# An antibody Fv against the transglutaminase-activating metalloprotease inhibitor

An arginine on a loop gives this site a charged landmark, next to strands rich in small side chains and an N-terminal tail carrying leucine and tyrosine. The target is the transglutaminase-activating metalloprotease inhibitor of Streptomyces mobaraensis. All structures and binding outcomes here are computer predictions, not measurements.

Target sequence: SLYAPSALVLTVGQGDKAASAGVQRAVTLNCMPKPSGTHPDARGACDQLRAASGNFAEITKIKSGTACTKEWNPFVVTAEGVWEGQRVKYEHTFANPCEMKAGKGTVFEF

Starting design: VH: QVQLQQSGPRLVRPSQTLSLTCAISGDSISKGIVFWSWIRQSPSRGLEWLGRTLYYGNVLNDYAVSVKSRITVNPDTSRNQFTLQLNSVTPEDTALYYCARFILRELYFDIWGQGTLVTVSS VL: QSALTQPASVSGSPGQSITISCTGTSSDDGGLSFVSWYQQHPDKAPKVLLYEVSKRPSGVSSRFSGSKSGNTASLTISGLQAEDQADYHCSSFDGDGYHVFGGGTKLTVL

This is the structural model for those sequences.
Amino acid sequence: SLYAPSALVLTVGQGDKAASAGVQRAVTLNCMPKPSGTHPDARGACDQLRAASGNFAEITKIKSGTACTKEWNPFVVTAEGVWEGQRVKYEHTFANPCEMKAGKGTVFEF
Amino acid sequence: QVQLQQSGPRLVRPSQTLSLTCAISGDSISKGIVFWSWIRQSPSRGLEWLGRTLYYGNVLNDYAVSVKSRITVNPDTSRNQFTLQLNSVTPEDTALYYCARFILRELYFDIWGQGTLVTVSS
Amino acid sequence: QSALTQPASVSGSPGQSITISCTGTSSDDGGLSFVSWYQQHPDKAPKVLLYEVSKRPSGVSSRFSGSKSGNTASLTISGLQAEDQADYHCSSFDGDGYHVFGGGTKLTVL
Repeated sequence: SLYAPSALVLTVGQGDKAASAGVQRAVTLNCMPKPSGTHPDARGACDQLRAASGNFAEITKIKSGTACTKEWNPFVVTAEGVWEGQRVKYEHTFANPCEMKAGKGTVFEF
Repeated sequence: QVQLQQSGPRLVRPSQTLSLTCAISGDSISKGIVFWSWIRQSPSRGLEWLGRTLYYGNVLNDYAVSVKSRITVNPDTSRNQFTLQLNSVTPEDTALYYCARFILRELYFDIWGQGTLVTVSS
Repeated sequence: QSALTQPASVSGSPGQSITISCTGTSSDDGGLSFVSWYQQHPDKAPKVLLYEVSKRPSGVSSRFSGSKSGNTASLTISGLQAEDQADYHCSSFDGDGYHVFGGGTKLTVL
């Protein structure tokens, strides 16, 4: 049957904003028709996105009780492409590596 | 202005490999969020998508189930082109072959090559 | 066989409006929201007319319009002209082949 496509390019870079950050890593992720791409855990990333109904803010949300330093050493993650046919251009800045470790989920683990 | 220029042989014998090249001008194979695609057309099957490649530091290739055991699509970033190889061809592979650019965030094929008619026969 | 069904041919006279249908199955409604349409003159490559049902790329005449109702997408050509005589293809996404095209419709201008 017909489907709405889900395919993304995901990046991680050091910096405050995607426009000025240097991209350190990039992967491709296809979730429809099946998990694939260069993401090291494409199935897990697709499952996490599906559970969040494509809401990237839900993915990057830091759980309460996470103990991180207050260091400002920002990292920015991006997602660009489509999720279930809808255009995606998402950007989120973590204040430091501790917060990124807590908030990258499976989707931005690469 | 972006253009796709195709090249490759017009006659291929059964059991051999069909190889086609699509050269890109006015765009970079490595800088867009696009799928570089191969599509063929025959009277019996109409337009039939065969495969695609996306290159963004790493490669994502997808192939149609009907041909996935025989097909390879390769990007060549140094020559700004991509290729189609289809192994073990039969007369059923006779078709007009197109390369095309698929804009991922808009979900359509916006630029097509001129087409290459490939005949598979003895 | 294609998951998208088009009539084999349609005809109209100059100045009239004609409509070409592209039908999925009753379960394909969501996938038809991403239908694109292509015009193909003899011995030429296809050229996109519409995407996402009704959006026109720059340079495409407003005489071409699109709509969707249930599991059928439609291309309408108003003010029919001789140069509109061509083959028309719809396209969407199918799980077995990623991209799927309808069988094509030959439009004859009488």

Binder residues are marked VH or VL, and unmarked residues, such as that arginine, Arg87, are the target's. Numbering runs sequentially along each chain and follows no antibody scheme.

## CDR-H3 and the Arg87 loop

VH L104I+R105T+L107I is computed to be strongly unfavorable. In the starting design, VH Leu104 rests on Ala7, Gly81 and Val82, VH Arg105 makes a backbone hydrogen bond to Arg87, and VH Leu107 covers Pro5, Val82 and Gly85. The variant cannot be placed reliably. Its new side chains all branch close to the backbone and may distort the loop, but none can be singled out.

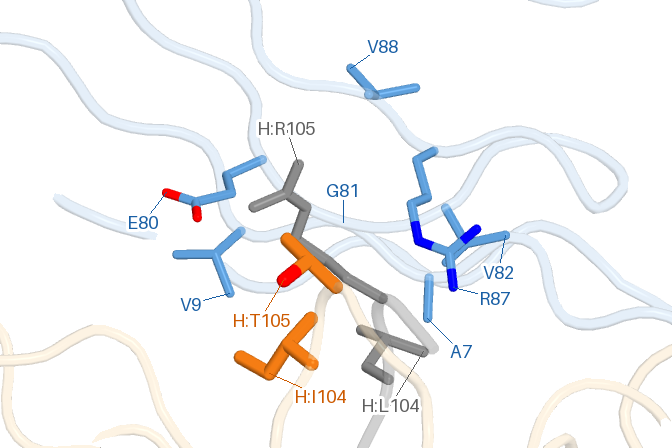
VH R105T and L104I near Ala7, Glu80, Gly81 and Arg87, with old side chains gray, new ones orange and target residues blue. Here and below, any dashes link polar atoms that lie close in one sampled model; some don't hold up in repeat predictions, and the text doesn't count them.

VH L104I+R105L with VL G31D comes out behind the starting design in the prediction. VH Leu105 keeps the bond to Arg87, and VL Asp31 in CDR-L1 adds a backbone hydrogen bond with Leu2. VH Ile104, however, only grazes the surface that leucine covered, so a poorer fit there may outweigh the gain.

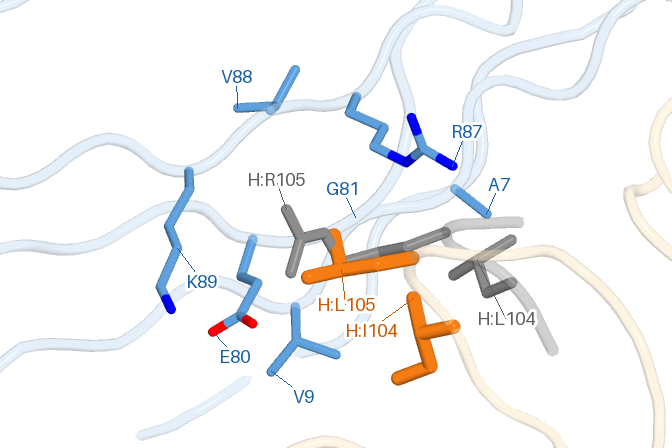
VH R105L and L104I beside Val9, Glu80, Gly81 and Arg87.

## CDR-L3 at the tail and CDR-H2 on the strands

With VH Y56F and VL D94A+G95Y, the modelled interface improves, and this becomes the best design so far. VH Phe56 covers Val9, Thr11 and Ala26 as tyrosine did, while VL Ala94 gives up a hydrogen bond to Ser1. VL Tyr95 keeps its backbone bond with Ser1 and adds packing against Ser1, Tyr3, Met32 and Pro33, a largely nonpolar patch suited to a ring.

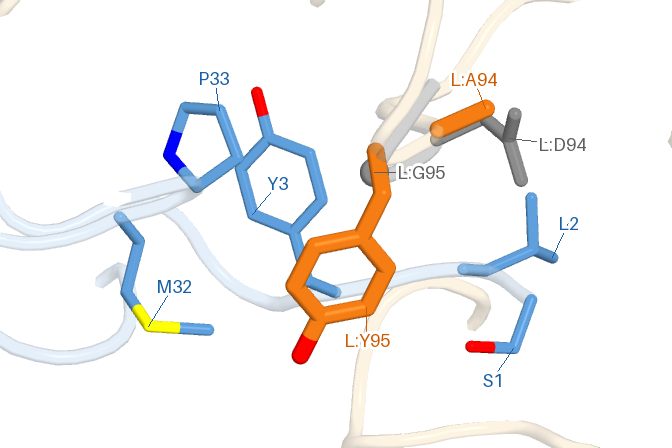
VL G95Y and D94A near Ser1, Tyr3, Met32 and Pro33.

The reversion VL Y95G is predicted to be harmful. Glycine has no side chain to lay against Tyr3 and Pro33, and the backbone bond with Ser1 also disappears. Tyrosine thus appears to contribute in this background, and it stays.

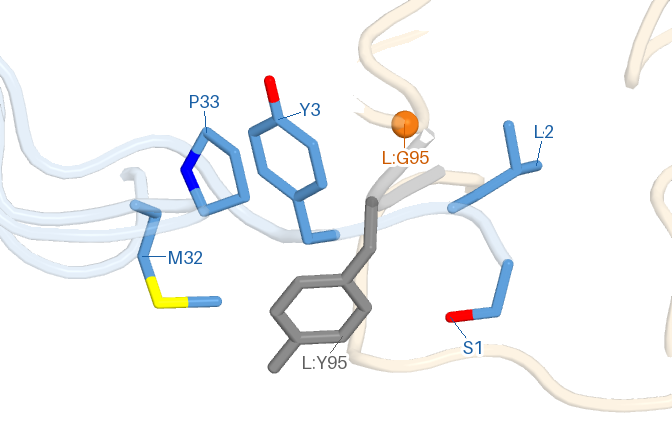
VL Y95G with Ser1, Tyr3, Met32 and Pro33.

VH F56L with VL S27N+K55E is computed to be unfavorable. VH Leu56 keeps Val9 and Ala26 but loses Thr11. VL Asn27 bonds to Ser1 in place of serine's backbone pairing with Leu2. VL Glu55 removes a positive charge from beside Arg87, yet forms no lasting contact of its own. The cost cannot be assigned to any one mutation.

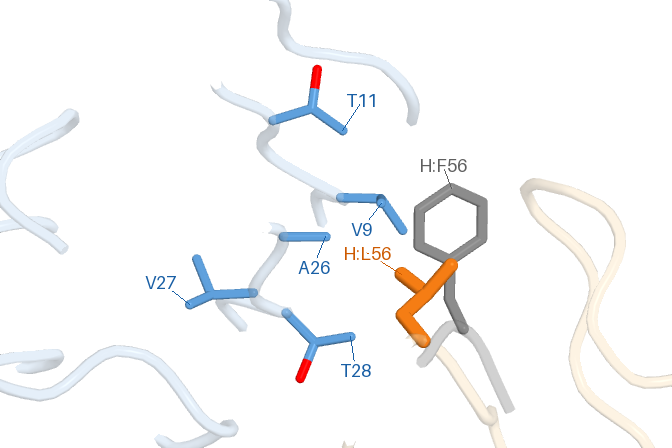
VH F56L against Val9, Thr11 and Ala26.

VH N58H+L104F with VL F93V falls far behind in the prediction. Beforehand, VH Asn58 touches Thr38, VH Leu104 lies on Ala7 and Gly81, and VL Phe93 contacts Tyr3 and Pro5. No dependable pose emerges afterward, so crowding by the larger VH residues and lost packing at the tail are only possibilities.

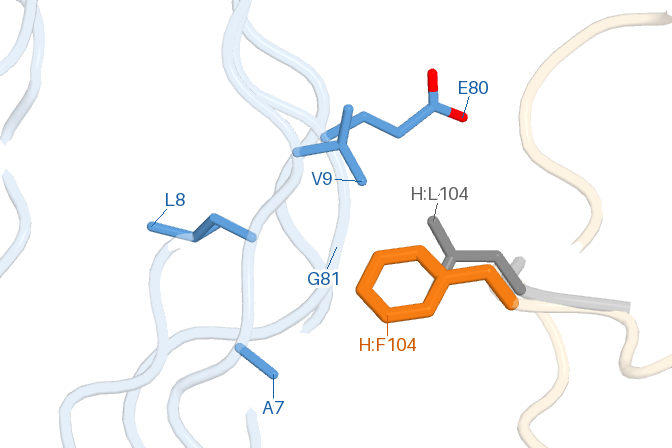
VH L104F near Ala7, Val9 and Gly81, with the old binder laid onto the new pose.

VH L60N is predicted to be helpful and is carried forward. Leucine simply leans on Thr28, whereas the asparagine hydrogen-bonds to Thr38 and the backbone of Ala26. The pose shifts, bringing VH Phe35 onto Val9 and Thr28 and letting VH Asp62 bond to Thr28. An amide can both donate and accept hydrogen bonds, which probably suits the exposed polar groups here.

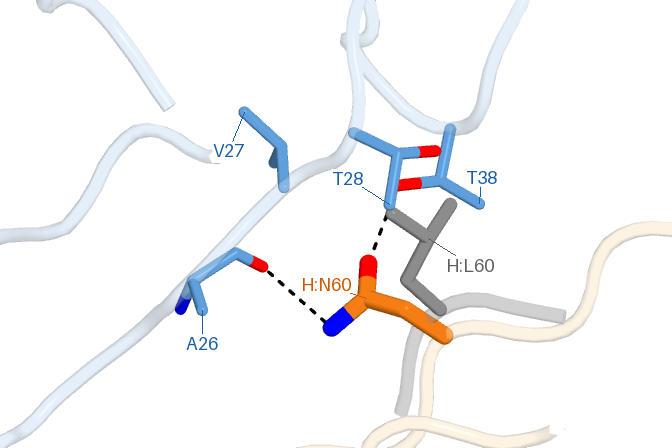
VH L60N near Ala26, Thr28 and Thr38, with the old binder laid onto the new pose.

## The VL loops and VH position 56

In this new background, VL Y95G is predicted to be harmless. The ring's packing on Tyr3 and Pro33 goes, but glycine makes a backbone hydrogen bond with Ser1. The shifted pose seems to depend less on the ring. With no clear gain, the best design so far keeps VL Tyr95.

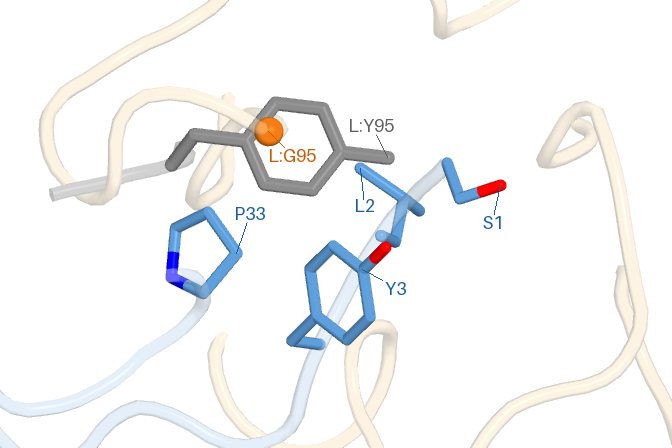
VL Y95G beside Ser1, Leu2, Tyr3 and Pro33.

VL G31W leaves the modelled interface about as good as before and is not kept. Glycine only brushes Tyr3 and Pro5, while tryptophan settles against Leu2. Extra nonpolar contact with a possibly flexible tail appears to be worth little here.

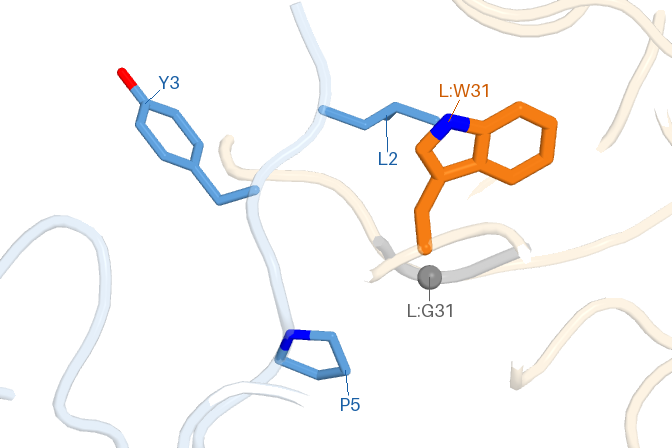
VL G31W near Leu2, Tyr3 and Pro5.

VH F56L with VL Y95G comes out ahead in the prediction, and both mutations are kept. VH Leu56 stays on Ala26 and exchanges Thr11 for Val23, a natural partner for an aliphatic side chain. VL Gly95 makes only glancing contact. Since VL Y95G alone is neutral in the same background, the gain points to the leucine. Its earlier, unfavorable appearance involves other mutations, precedes the pose shift and lacks the Val23 contact.

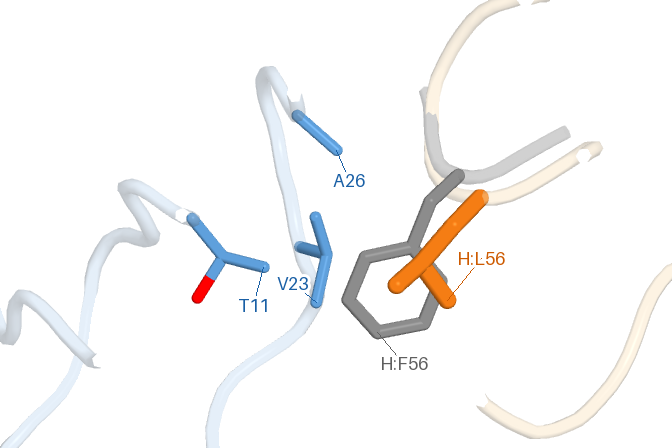
VH F56L among Thr11, Val23 and Ala26.

## The Arg87 loop and the surface around Thr28

VH R105S is computed to be neutral and is not adopted. Serine makes the same backbone hydrogen bond to Arg87 as arginine does. That bond needs no particular side chain, which probably explains the tolerance.

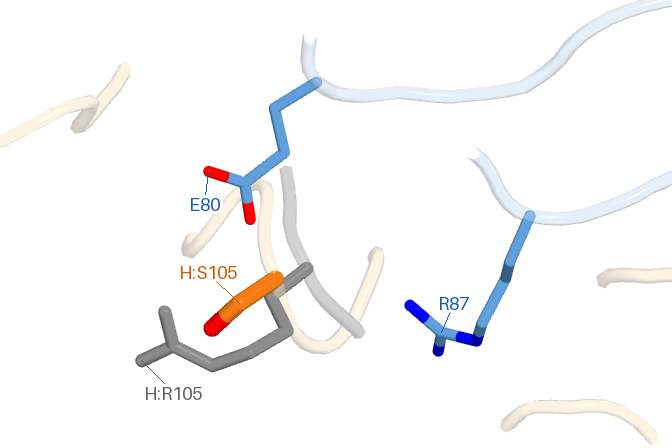
VH R105S beside Glu80 and Arg87.

VH V34Y+N60L with VL G30D comes out level in the prediction, leaving the best design so far unchanged. VH Leu60 replaces the asparagine's hydrogen bonds with packing along Ala26, Val27, Thr28 and Thr38. VH Tyr34, like the valine before it, has no stable target contact, and VL Asp30 only skims the tail. These contacts do not clearly explain why losing the bonds costs nothing overall.

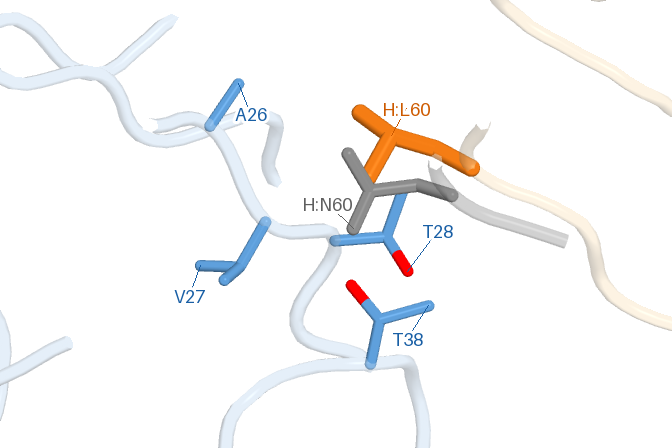
VH N60L with Ala26, Val27, Thr28 and Thr38.

The modelled interface deteriorates with VH R105Y+E106W+L107M. VH Tyr105 keeps the backbone bond and spreads over Glu80, Arg87 and Val88. VH Trp106 lies against Arg87, and VH Met107 reaches Pro5 and Val82, where their predecessors hardly touch the target. The added contacts do not account for the decline, though so much bulk may strain CDR-H3.

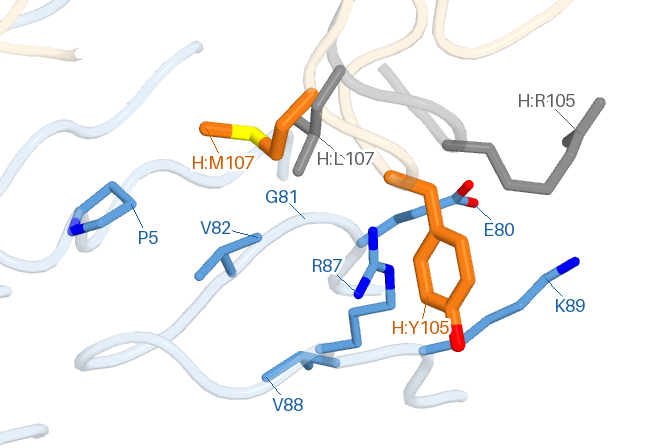
VH R105Y and L107M near Pro5, Glu80, Val82 and Arg87.

VL S27T+G97Y makes little predicted difference and is not retained. VL Thr27 gains a hydrogen bond to Ser1. VL Tyr97 fills space that glycine leaves open, touching Ala7, Thr28, Leu29 and Asn30 and bonding to the backbone of Leu8 and Leu29. Meanwhile VL Phe34 loses Val82 and VL Phe93 loses Pro5, so the new contacts may merely replace existing ones.

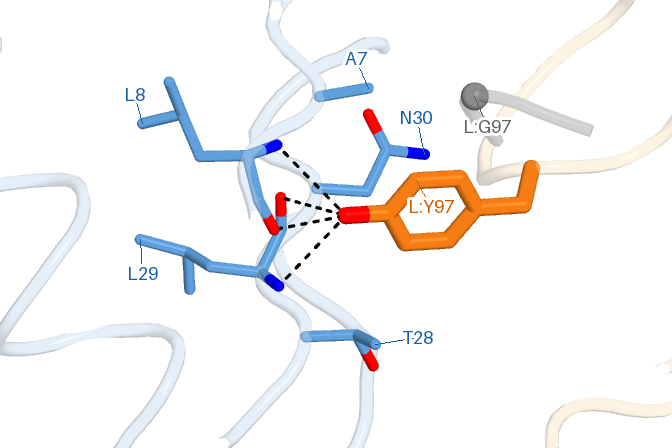
VL G97Y among Ala7, Leu8, Thr28, Leu29 and Asn30.

VH N60I+L104I+R105G is predicted to be very harmful. VH Ile60 packs in the asparagine's place without its hydrogen bonds, VH Ile104 loses Val9, and the bond from VH Asp62 to Thr28 disappears. VH Gly105 still bonds to Arg87 but may loosen the loop. Weakening CDR-H2 and CDR-H3 together could explain the size of the drop.

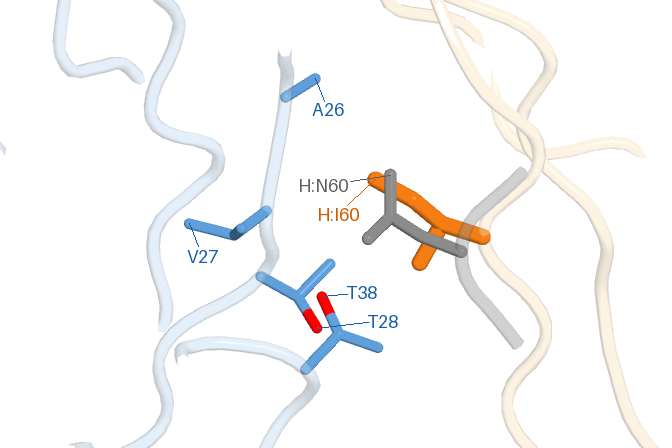
VH N60I against Ala26, Val27, Thr28 and Thr38.

On its own, VH N60L is computed to be unfavorable. Leucine covers Ala26, Val27, Thr28 and Thr38, but its side chain cannot hydrogen-bond, which supports a polar role for VH Asn60. The result also suggests that VH V34Y, VL G30D or both offset this loss in the earlier combination.

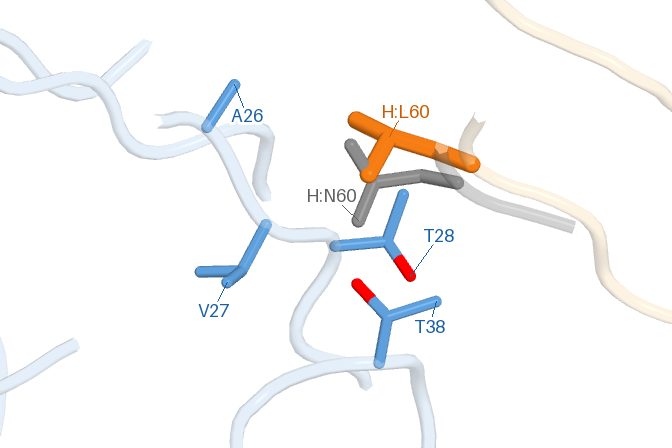
VH N60L near Ala26, Val27, Thr28 and Thr38.

## The interface as a whole

The best design overall carries VH Y56L+L60N and VL D94A. It is predicted to bind far better than the starting design, and its interface is modelled with confidence. VL D94A is never tested alone, so its contribution is unknown.

Final design: VH: QVQLQQSGPRLVRPSQTLSLTCAISGDSISKGIVFWSWIRQSPSRGLEWLGRTLYLGNVNNDYAVSVKSRITVNPDTSRNQFTLQLNSVTPEDTALYYCARFILRELYFDIWGQGTLVTVSS VL: QSALTQPASVSGSPGQSITISCTGTSSDDGGLSFVSWYQQHPDKAPKVLLYEVSKRPSGVSSRFSGSKSGNTASLTISGLQAEDQADYHCSSFAGDGYHVFGGGTKLTVL

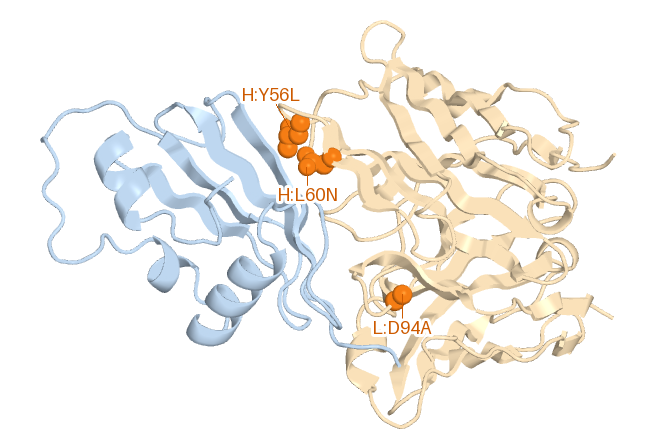
The final complex, with the target pale blue, the binder pale orange and side chains that differ from the start as orange spheres.

The predictions favor a polar anchor with nonpolar packing beside it. The clearest preference is asparagine at VH 60, bonding to Thr38 and the Ala26 backbone, flanked by hydrogen bonds from VH Asn58 and VH Asp62. In that pose, leucine at VH 56 suits Val23 and Ala26. VH Ile33, VH Phe35, VH Leu54 and VH Leu104 gather around Val9. Leucine is the safest choice at VH 104, since every variant replacing it falls behind, though always alongside other mutations.

Arg87 is met by a salt bridge from VL Glu52 and by the backbone of VH 105, where serine serves as well as arginine. VL Phe34 and VL Phe93 cover Pro5, while VL Leu4 and VL Leu32 hold Leu2. Once VH Asn60 is present, added rings at VL 31, 95 or 97 bring no clear benefit. The predictions argue against a purely nonpolar side chain at VH 60, and against loading CDR-H3 with several bulky or beta-branched residues at once, even where they touch more of the target.